# Fitting an antibody Fv to a LuxR-type helix-turn-helix protein

A surface of short helices and connecting loops poses a mixed chemical problem. Nonpolar side chains lie beside charged ones, and small residues leave stretches of polar backbone exposed. A binder has to cover the nonpolar parts without stranding the polar groups it shields from water. Here the target is an HTH LuxR-type domain-containing protein from Actinomycetes, and the binder is an antibody Fv.

Target sequence: MAEPPAPGVAALTAQEEQIAQLAASGLTNKEIAHRLFLSHRTVGAHLYRVFPKLGVTSRAGLRDALGSGGSGGRAMPSRTPRPPP

Starting Fv: VH: QVQLVQSGGGVVQPRRSLRLSCAASGFTLSSYGMHWVRQAPGKGLEWVAVIQIYRGRKYYADSVKGRFTVSRDNSKNTLYLQMNSLRAEDTSVYYCARLGYAPGPGGTVSLYLDTWGQGTLVTVSS VL: QPVLTQPPSASGSPGQRVTISCSGSSSDFARAYFNWYQQLPGTAPKLLIYSNNKRPSGVPDRFSGSKSGTSASLAISGLQSEDEAVYYCAAVDPRRYHVIVFGGGTKLTVL

The predicted pose of the binder on its target:
């Protein structure tokens, strides 16, 4: 049984990381729930805990916060994620 | 009681360096996003930097990027701002502040600075 | 660059109601959460309103916030001499999610 990581540096749990990555790729809470065999309410609760850890207010900030938008030596201007057509 | 106590300010010549400290008590520093905000004399508030919980990601205002570094020492529960290559326009009172959060509609989160340090003055003059 | 615009000053007499406006420069502020900070003379800012209209513990209910579209408003009813301060609206930058945007501040004078 894995011990949950302490709050702080790199503090997403493995499940939180997985849910955050799927949300950043564009899946809805229902789609994530279906894929991971969770309720959509459980997915929402995980994202609520994820957002403040990344310093974002919504799913729209996830891709940049998880990826290259805030990484050190690749300090390029951040971009608003483009919604799919 | 949640508190942020600041130190490390002073008068410094241009192109020199200074490190500001912000000691936290009543909470674990690494469990919150932590911000630096400054205020030039007689002017408004200007966002400077943040260190987030996730991977200790750091972000900076364009005006300080490449010169300032935010960091924390979890064993001392203390936040730092290392300020290099200081300029006259960096003269300000510097505040540290803790990022609080609350649930918002539609599964969103509101973010706000819920606790502020007392401020420390940095004066850059020749 | 997204900006929040506030009037530079406001005034009112004791017992009156004063409002302070905060206008967002971009339609993206329609999704923002507005916060208000009070800065008494010579002190650090203090959280006054969060999440558009919520008060932290210890803030009297004569302070209220509201949001309409891309704009926010702070109302102070029953104005008191100790309300003389600078008031800042703020929001997370709707395009750079890690950045906090502050309004220019409104200096409130109690007459």
């Amino acid at each position: 049984m894995a011990e949950p990581p302490a709050p702080g540096v790199a503090a997403l749990t493995a499940q939180e990381e997985q849910i955050a990555q799927l949300a950043a790729s564009g899946l809805t809470n229902k789609e994530i729930a279906h894929r991971l065999f969770l309720s959509h309410r459980t997915v929402g609760a995980h994202l609520y805990r994820v957002f403040p850890k990344l310093g974002v207010t919504s799913r729209a900030g996830l891709r940049d916060a998880l990826g290259s938008g805030g990484s050190g030596g690749r300090a390029m201007p951040s971009r608003t994620p483009r919604p799919p057509p | 009681q949640v508190q942020l106590v600041q130190s490390g300010g002073g008068v410094v010549q241009p192109r020199r360096s200074l490190r500001l400290s912000c000691a936290a008590s009543g909470f674990t520093l690494s469990s919150y996003g932590m911000h630096w905000v400054r205020q030039a004399p007689g002017k408004g508030l200007e966002w400077v930097a943040v260190i987030q919980i996730y991977r200790g990601r750091k972000y900076y205002a364009d005006s300080v990027k490449g010169r300032f570094t935010v960091s924390r020492d979890n064993s001392k529960n203390t936040l730092y701002l290392q300020m290099n290559s200081l300029r006259a326009e960096d003269t300000s009172v510097y505040y540290c502040a803790r990022l609080g959060y609350a649930p918002g509609p539609g599964g969103t989160v509101s973010l706000y600075l819920d606790t502020w340090g007392q401020g420390t003055l940095v004066t850059v003059s020749s | 660059q997204p900006v929040l615009t506030q009037p530079p000053s406001a005034s009112g007499s004791p017992g009156q109601r004063v409002t302070i406006s905060c206008s967002g420069s971009s339609s993206d502020f329609a999704r923002a959460y507005f916060n208000w900070y009070q800065q008494l003379p010579g002190t650090a800012p203090k959280l006054l309103i969060y999440s558009n209209n919520k008060r932290p513990s210890g803030v009297p209910d004569r302070f209220s916030g509201s949001k309409s579209g891309t704009s926010a408003s702070l109302a102070i009813s029953g104005l008191q001499s100790e309300d003389e301060a600078v008031y800042y609206c703020a929001a997370v930058d709707p395009r750079r999610y890690h950045v906090i945007v502050f309004g220019g501040g409104t200096k409130l004078t109690v007459l």

Nothing here rests on binding measurements: every structure and every effect is a computed prediction. Numbering runs sequentially along each chain and follows no antibody scheme. Binder residues are labelled VH or VL, and all others belong to the target. Each variant is built on, and compared with, the best design so far, called the baseline.

## CDR-H1 and the target's N-terminal stretch

VH Ser30→Gly + VH Ser31→Glu is predicted to be tolerated, with no clear gain. The serines only graze the target between Pro7 and Val9. After the swaps the pose shifts and neither position keeps a steady contact, which suggests that these light touches contribute little. The starting design remains the baseline.

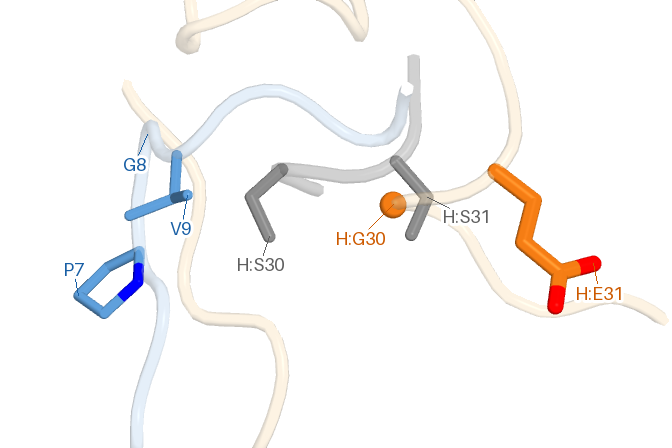
VH Ser30→Gly + VH Ser31→Glu near target Pro7, Gly8 and Val9, with old side chains gray, new ones orange and target residues blue, as in all close-ups. These views use one predicted model apiece and draw its polar contacts as dashes; the discussion ignores those that don't recur across predictions.

## CDR-H2, CDR-H3 and CDR-L3 around target Tyr48 to Gly67

For VH Ile53→Tyr + VL Tyr97→Trp, the predicted effect is strongly negative. In the baseline, VH Ile53 lies against Lys53 and forms a backbone-to-backbone hydrogen bond with it, while VL Tyr97 rests on Val56, Ala60, Gly61 and Pro81. The variant cannot be placed reliably on the target. Both swaps add bulk, so crowding is plausible, but either could be responsible.

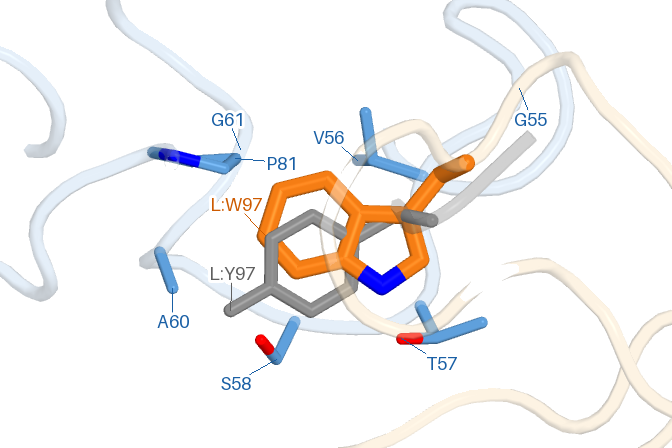
VL Tyr97→Trp with target Gly55 to Ser58, Ala60, Gly61 and Pro81.

The variant VH Gln52→Ser + VL Tyr97→Ile is predicted to bind more weakly. VH Gln52 leans on Leu54, whereas the shorter serine only brushes Lys53. In a shifted pose, VL Ile97 retains Val56 and Gly61 and reaches Ala65, but gives up Ala60 and Pro81. Lost reach in VH or the lost flat ring in VL could account for the decline.

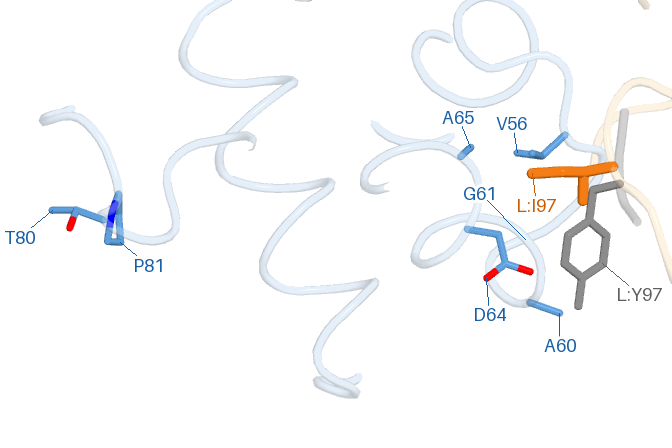
VL Tyr97→Ile with target Val56, Ala60, Gly61, Ala65 and Pro81.

VH Val109→Lys + VL Val92→Ile is predicted to be severely damaging. VH Val109 sits against Tyr48, Phe51 and Pro52 and pairs its backbone with that of Thr57, a residue that VL Val92 also contacts. No dependable pose emerges for the variant. A charged lysine on this nonpolar patch is the likelier cause, although the pair does not isolate it.

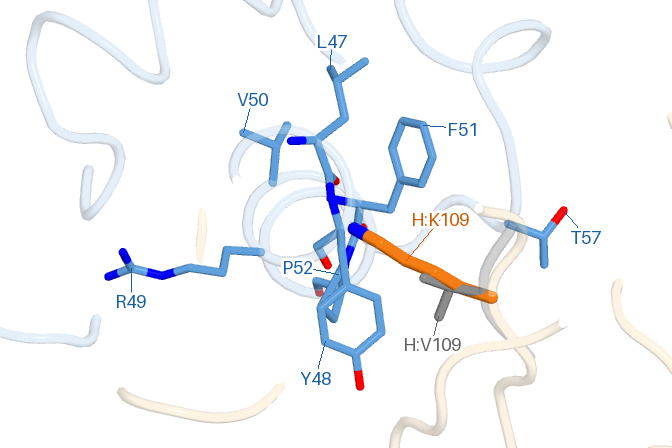
VH Val109→Lys, laid onto the baseline's pose, with target Leu47 to Pro52 and Thr57.

With VH Leu111→Arg alone, the Fv is predicted to bind far more weakly. The leucine covers Pro52, Gly55, Val56 and Thr57, where the target leaves a helix and enters a loop. With arginine, the placement of the Fv becomes uncertain. This uncharged surface probably offers too little to repay the cost of stripping water from a guanidinium group.

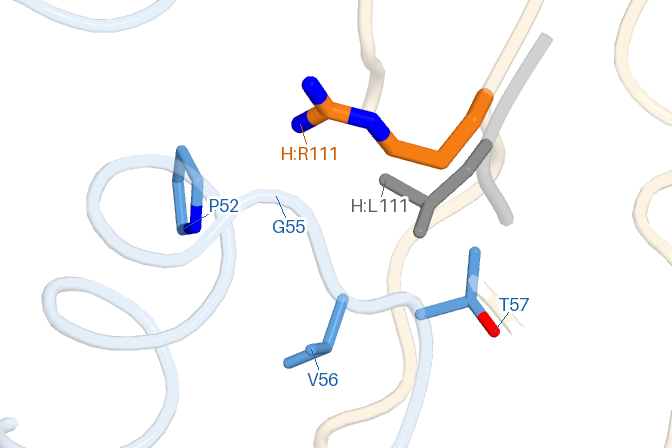
VH Leu111→Arg with target Pro52, Gly55, Val56 and Thr57.

The predicted effect of VH Arg57→Glu + VH Tyr101→Phe is neutral. VH Arg57 hydrogen-bonds to the backbone of Leu66 and Gly67, while the glutamate rests against Gly69 in a shifted pose. VH Phe101 keeps the tyrosine's contact with Pro52 but not with Tyr48. Those arginine bonds and the tyrosine hydroxyl seem dispensable, at least in this combination.

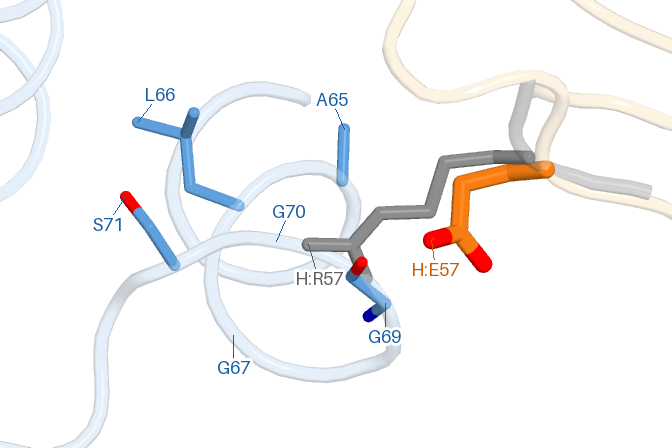
VH Arg57→Glu with target Ala65, Leu66, Gly67 and Gly69.

VH Tyr54→Met has a large negative predicted effect. The tyrosine nestles among Leu12, Leu54 and Leu66, hydrogen-bonds to Glu17 and makes a backbone-to-backbone bond with Lys53. Methionine yields no trustworthy model of the complex. It is nonpolar too, so hydrophobicity alone appears insufficient: the rigid ring, its hydroxyl or both seem to matter.

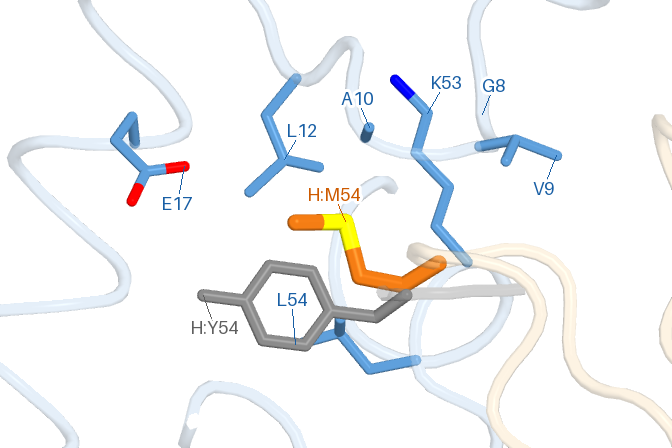
VH Tyr54→Met with target Ala10, Leu12, Glu17, Lys53 and Leu54.

VH Tyr54→Met + VH Arg55→Leu is predicted to be highly damaging. VH Arg55 has no lasting target contact in the baseline, and placing leucine beside the methionine does not restore a reliable pose. Removing the tyrosine is enough to explain this, so little can be learned about VH position 55. The baseline is still the starting design.

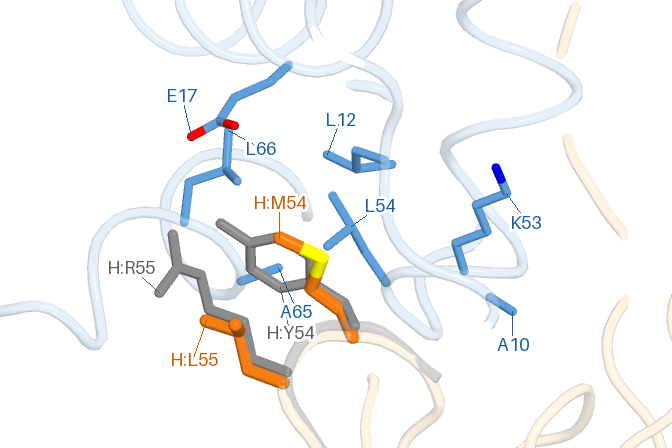
VH Tyr54→Met + VH Arg55→Leu with target Leu12, Glu17, Lys53, Leu54 and Leu66.

VH Leu99→Arg + VL Tyr97→Phe is predicted to be advantageous. VH Leu99 scarcely reaches Gly55, but arginine donates a hydrogen bond to the backbone of Pro52. Carbonyls near the end of a helix often lack partners, which may suit a long, positively charged donor. The pose shifts, and VL Phe97 lies on Ala60 and Gly61, with less contact at Val56 and Pro81. Neither swap can be credited alone, and both enter the baseline.

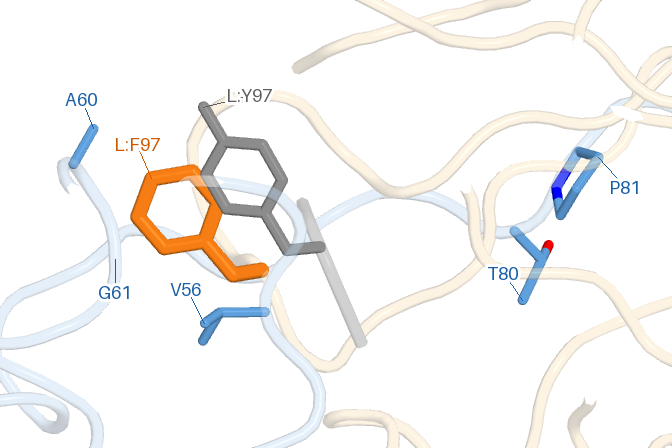
VL Tyr97→Phe with target Val56, Ala60, Gly61 and Pro81.

## The CDR-H3 loop, from target Gly44 to Thr57

The variant VH Gly107→Ile is predicted to bind more tightly. Glycine makes only a glancing contact with Phe51. Isoleucine settles against Gly44, Leu47, Tyr48 and Phe51, and its backbone hydrogen-bonds to Tyr48. As the pose adjusts, the backbone of VH Gly104 also bonds to Tyr48, while VH Tyr101 loses touch with that residue. Covering a bare helix face and anchoring the loop probably explain the gain, and the swap is carried forward.

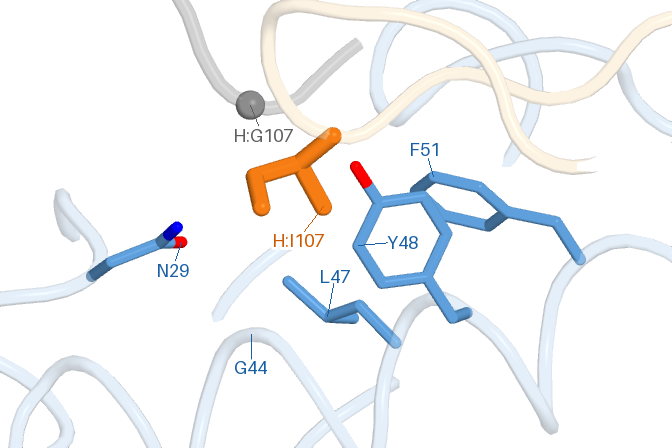
VH Gly107→Ile with target Asn29, Gly44, Leu47, Tyr48 and Phe51.

VH Leu111→Phe + VL Phe97→Tyr leaves predicted binding essentially unchanged. VH Phe111 covers Gly55, Val56 and Thr57, as leucine does, and adds Pro52. VL Tyr97 keeps Val56 and Gly61, both contacted by phenylalanine in this baseline's model, but loses Ala60. In the shifted pose, VH Ile53 gains Ala10 and VH Val109 loses its packing against Thr57. VH position 111 thus appears to accept a larger nonpolar group, though arginine fares badly there. Neither swap is kept.

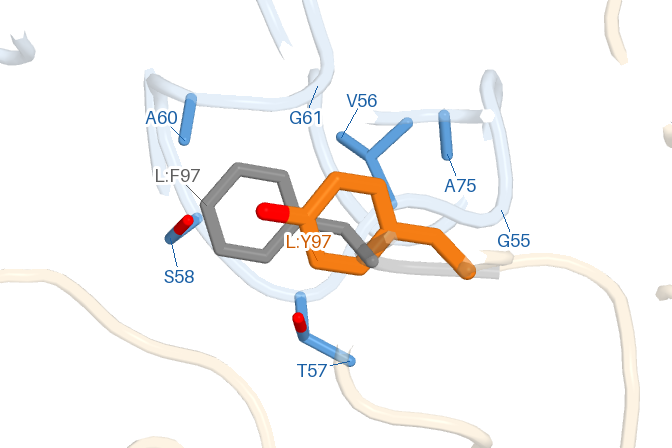
VL Phe97→Tyr with target Val56, Thr57, Ala60 and Gly61.

For VH Pro103→Gln + VH Gly104→Met, the predicted effect is positive. VH Gln103 rests on Tyr48 as the proline does, VH Met104 preserves the backbone hydrogen bond to Tyr48, and VH Val109 loses contact with Pro52. These contacts do not explain the improvement. Replacing a proline and a glycine may alter the loop's preferred shape, but that is conjecture. The pair joins the baseline.

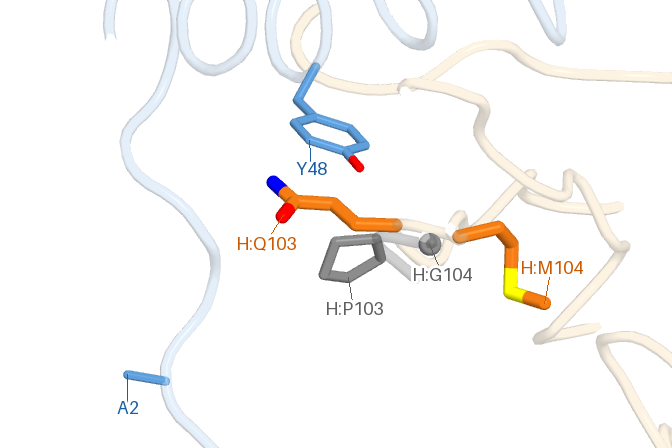
VH Pro103→Gln + VH Gly104→Met with target Ala2 and Tyr48.

## VH position 31 and the helix face at target Leu47

VH Ser31→Gly is predicted to be tolerated without benefit. In the current baseline the serine skims Glu3, Ala6 and Pro7, and glycine holds no steady contact. This single swap supports the view that the side chain here adds little.

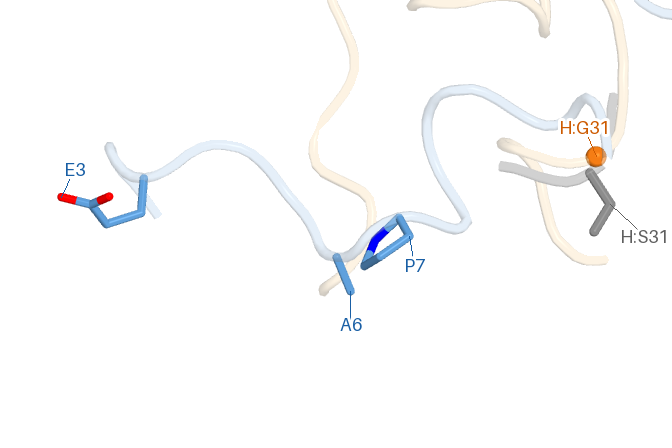
VH Ser31→Gly with target Glu3, Ala6 and Pro7.

The predicted effect of VH Ser31→Val + VH Ile107→Thr is negligible. VH Val31 only grazes Ala10. VH Thr107 keeps the backbone bond to Tyr48 and lies against Leu47 and Phe51, whereas isoleucine in this baseline covers Gly44, Leu47 and Tyr48. Threonine also hydrogen-bonds to Asn29, which may offset its smaller nonpolar surface. Both residues branch at the beta carbon, a shape that may suit this spot. The baseline retains isoleucine.

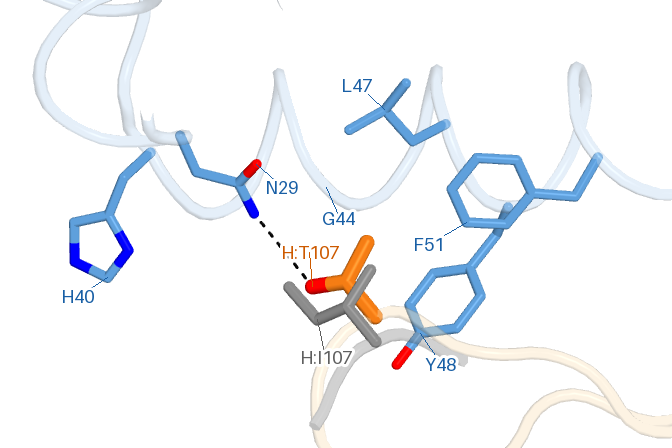
VH Ile107→Thr with target Asn29, Gly44, Leu47, Tyr48 and Phe51.

## CDR-L3 over target Thr57 to Ala65

With VL Phe97→His, the Fv is predicted to bind about as tightly as the baseline. Histidine lies on Ala60 and Gly61 just as phenylalanine does. Such small residues present a shallow surface, which a flat ring can apparently cover even when it is fairly polar.

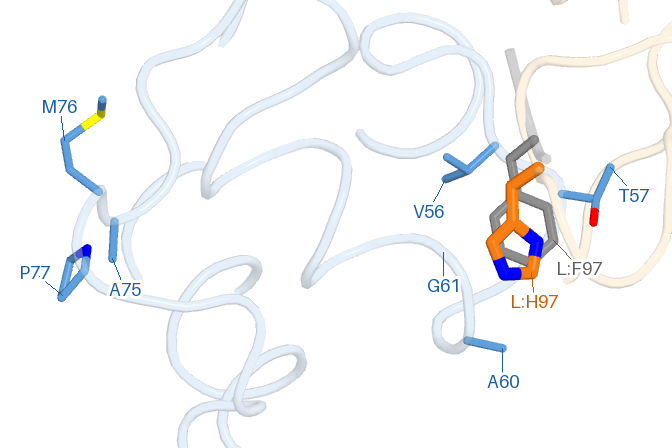
VL Phe97→His with target Val56, Thr57, Ala60 and Gly61.

VL Val92→Tyr + VL Arg95→Lys is predicted to make little difference. The valine sits against Thr57, while tyrosine only skirts Gly55 and Thr57. Neither residue at VL position 95 engages the target steadily. The pose shifts so that VH Val109 regains Pro52, VL Phe97 meets Asp64 and VL His98 hydrogen-bonds to Asp64. These additions bring no net gain, so extra contacts alone are a poor guide.

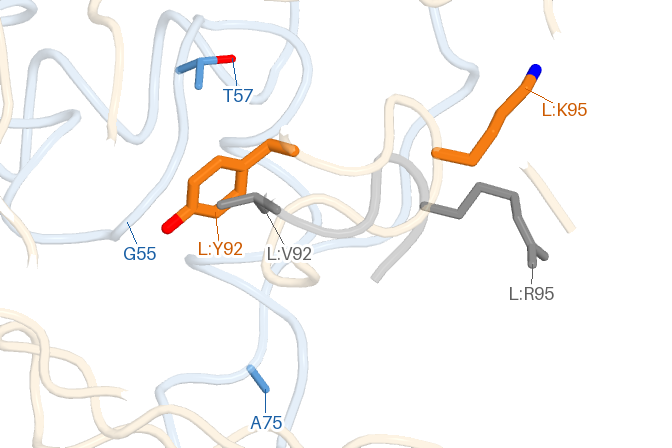
VL Val92→Tyr + VL Arg95→Lys with target Gly55, Thr57 and Ala75.

For VL Val92→Leu, the predicted effect is neutral. Leucine trades valine's closer contact with Thr57 for light touches on Gly55 and Thr57. Elsewhere, VH Thr108 picks up Pro85, VH Val109 meets Pro52 and VL His98 meets Ala65. VL position 92 appears permissive, and the baseline stays as it is.

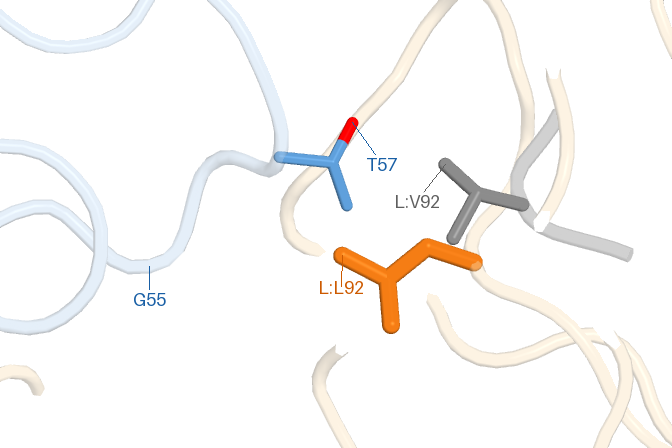
VL Val92→Leu with target Gly55 and Thr57.

## The interface as a whole

The best design overall carries VH Leu99→Arg + VH Pro103→Gln + VH Gly104→Met + VH Gly107→Ile + VL Tyr97→Phe. It is predicted to bind far more tightly than the starting Fv, and its interface is modelled with confidence.

Final Fv: VH: QVQLVQSGGGVVQPRRSLRLSCAASGFTLSSYGMHWVRQAPGKGLEWVAVIQIYRGRKYYADSVKGRFTVSRDNSKNTLYLQMNSLRAEDTSVYYCARRGYAQMPGITVSLYLDTWGQGTLVTVSS VL: QPVLTQPPSASGSPGQRVTISCSGSSSDFARAYFNWYQQLPGTAPKLLIYSNNKRPSGVPDRFSGSKSGTSASLAISGLQSEDEAVYYCAAVDPRRFHVIVFGGGTKLTVL

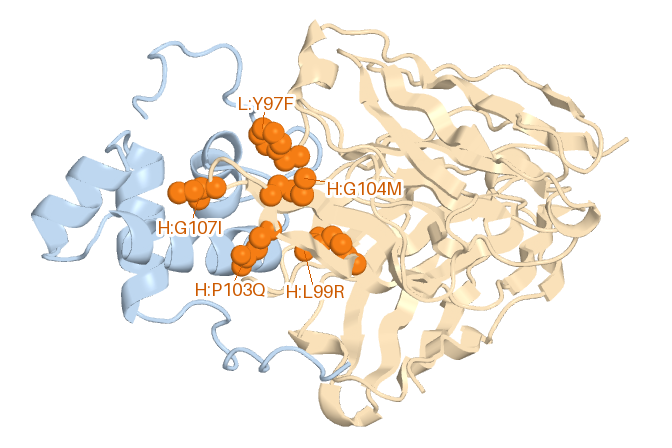
The final complex, with the target pale blue, the binder pale orange and side chains that differ from the start shown as orange spheres.

The predictions favor nonpolar packing secured by backbone hydrogen bonds, supplied mostly by VH. VH position 54 wants tyrosine among Leu12, Leu54 and Leu66; its bond to Glu17 is not evident in the final model, but the packing persists. Valine at VH 109 covers Phe51 and pairs with the Thr57 backbone, and leucine or phenylalanine at VH 111 covers Gly55 to Thr57. VH 107 does better with a branched side chain, isoleucine or threonine, than with glycine.

Arginine at VH 99, bonded to the Pro52 backbone, and the VH Gln103 and VH Met104 pair beside Tyr48 are also favored, though each is supported only as part of a double swap. VL 97 suits a modest flat ring over Ala60 and Gly61, whether phenylalanine, tyrosine or histidine. VH 31 and VL 92 allow variety without offering gains.

The predictions argue against methionine at VH 54 and arginine at VH 111. More tentatively, because these come from paired swaps, they discourage lysine at VH 109, enlarging VH 53 together with VL 97, and shortening VH 52 while removing the VL 97 ring. Positive charge appears useful where it can reach a backbone carbonyl, and is best kept off the nonpolar patches.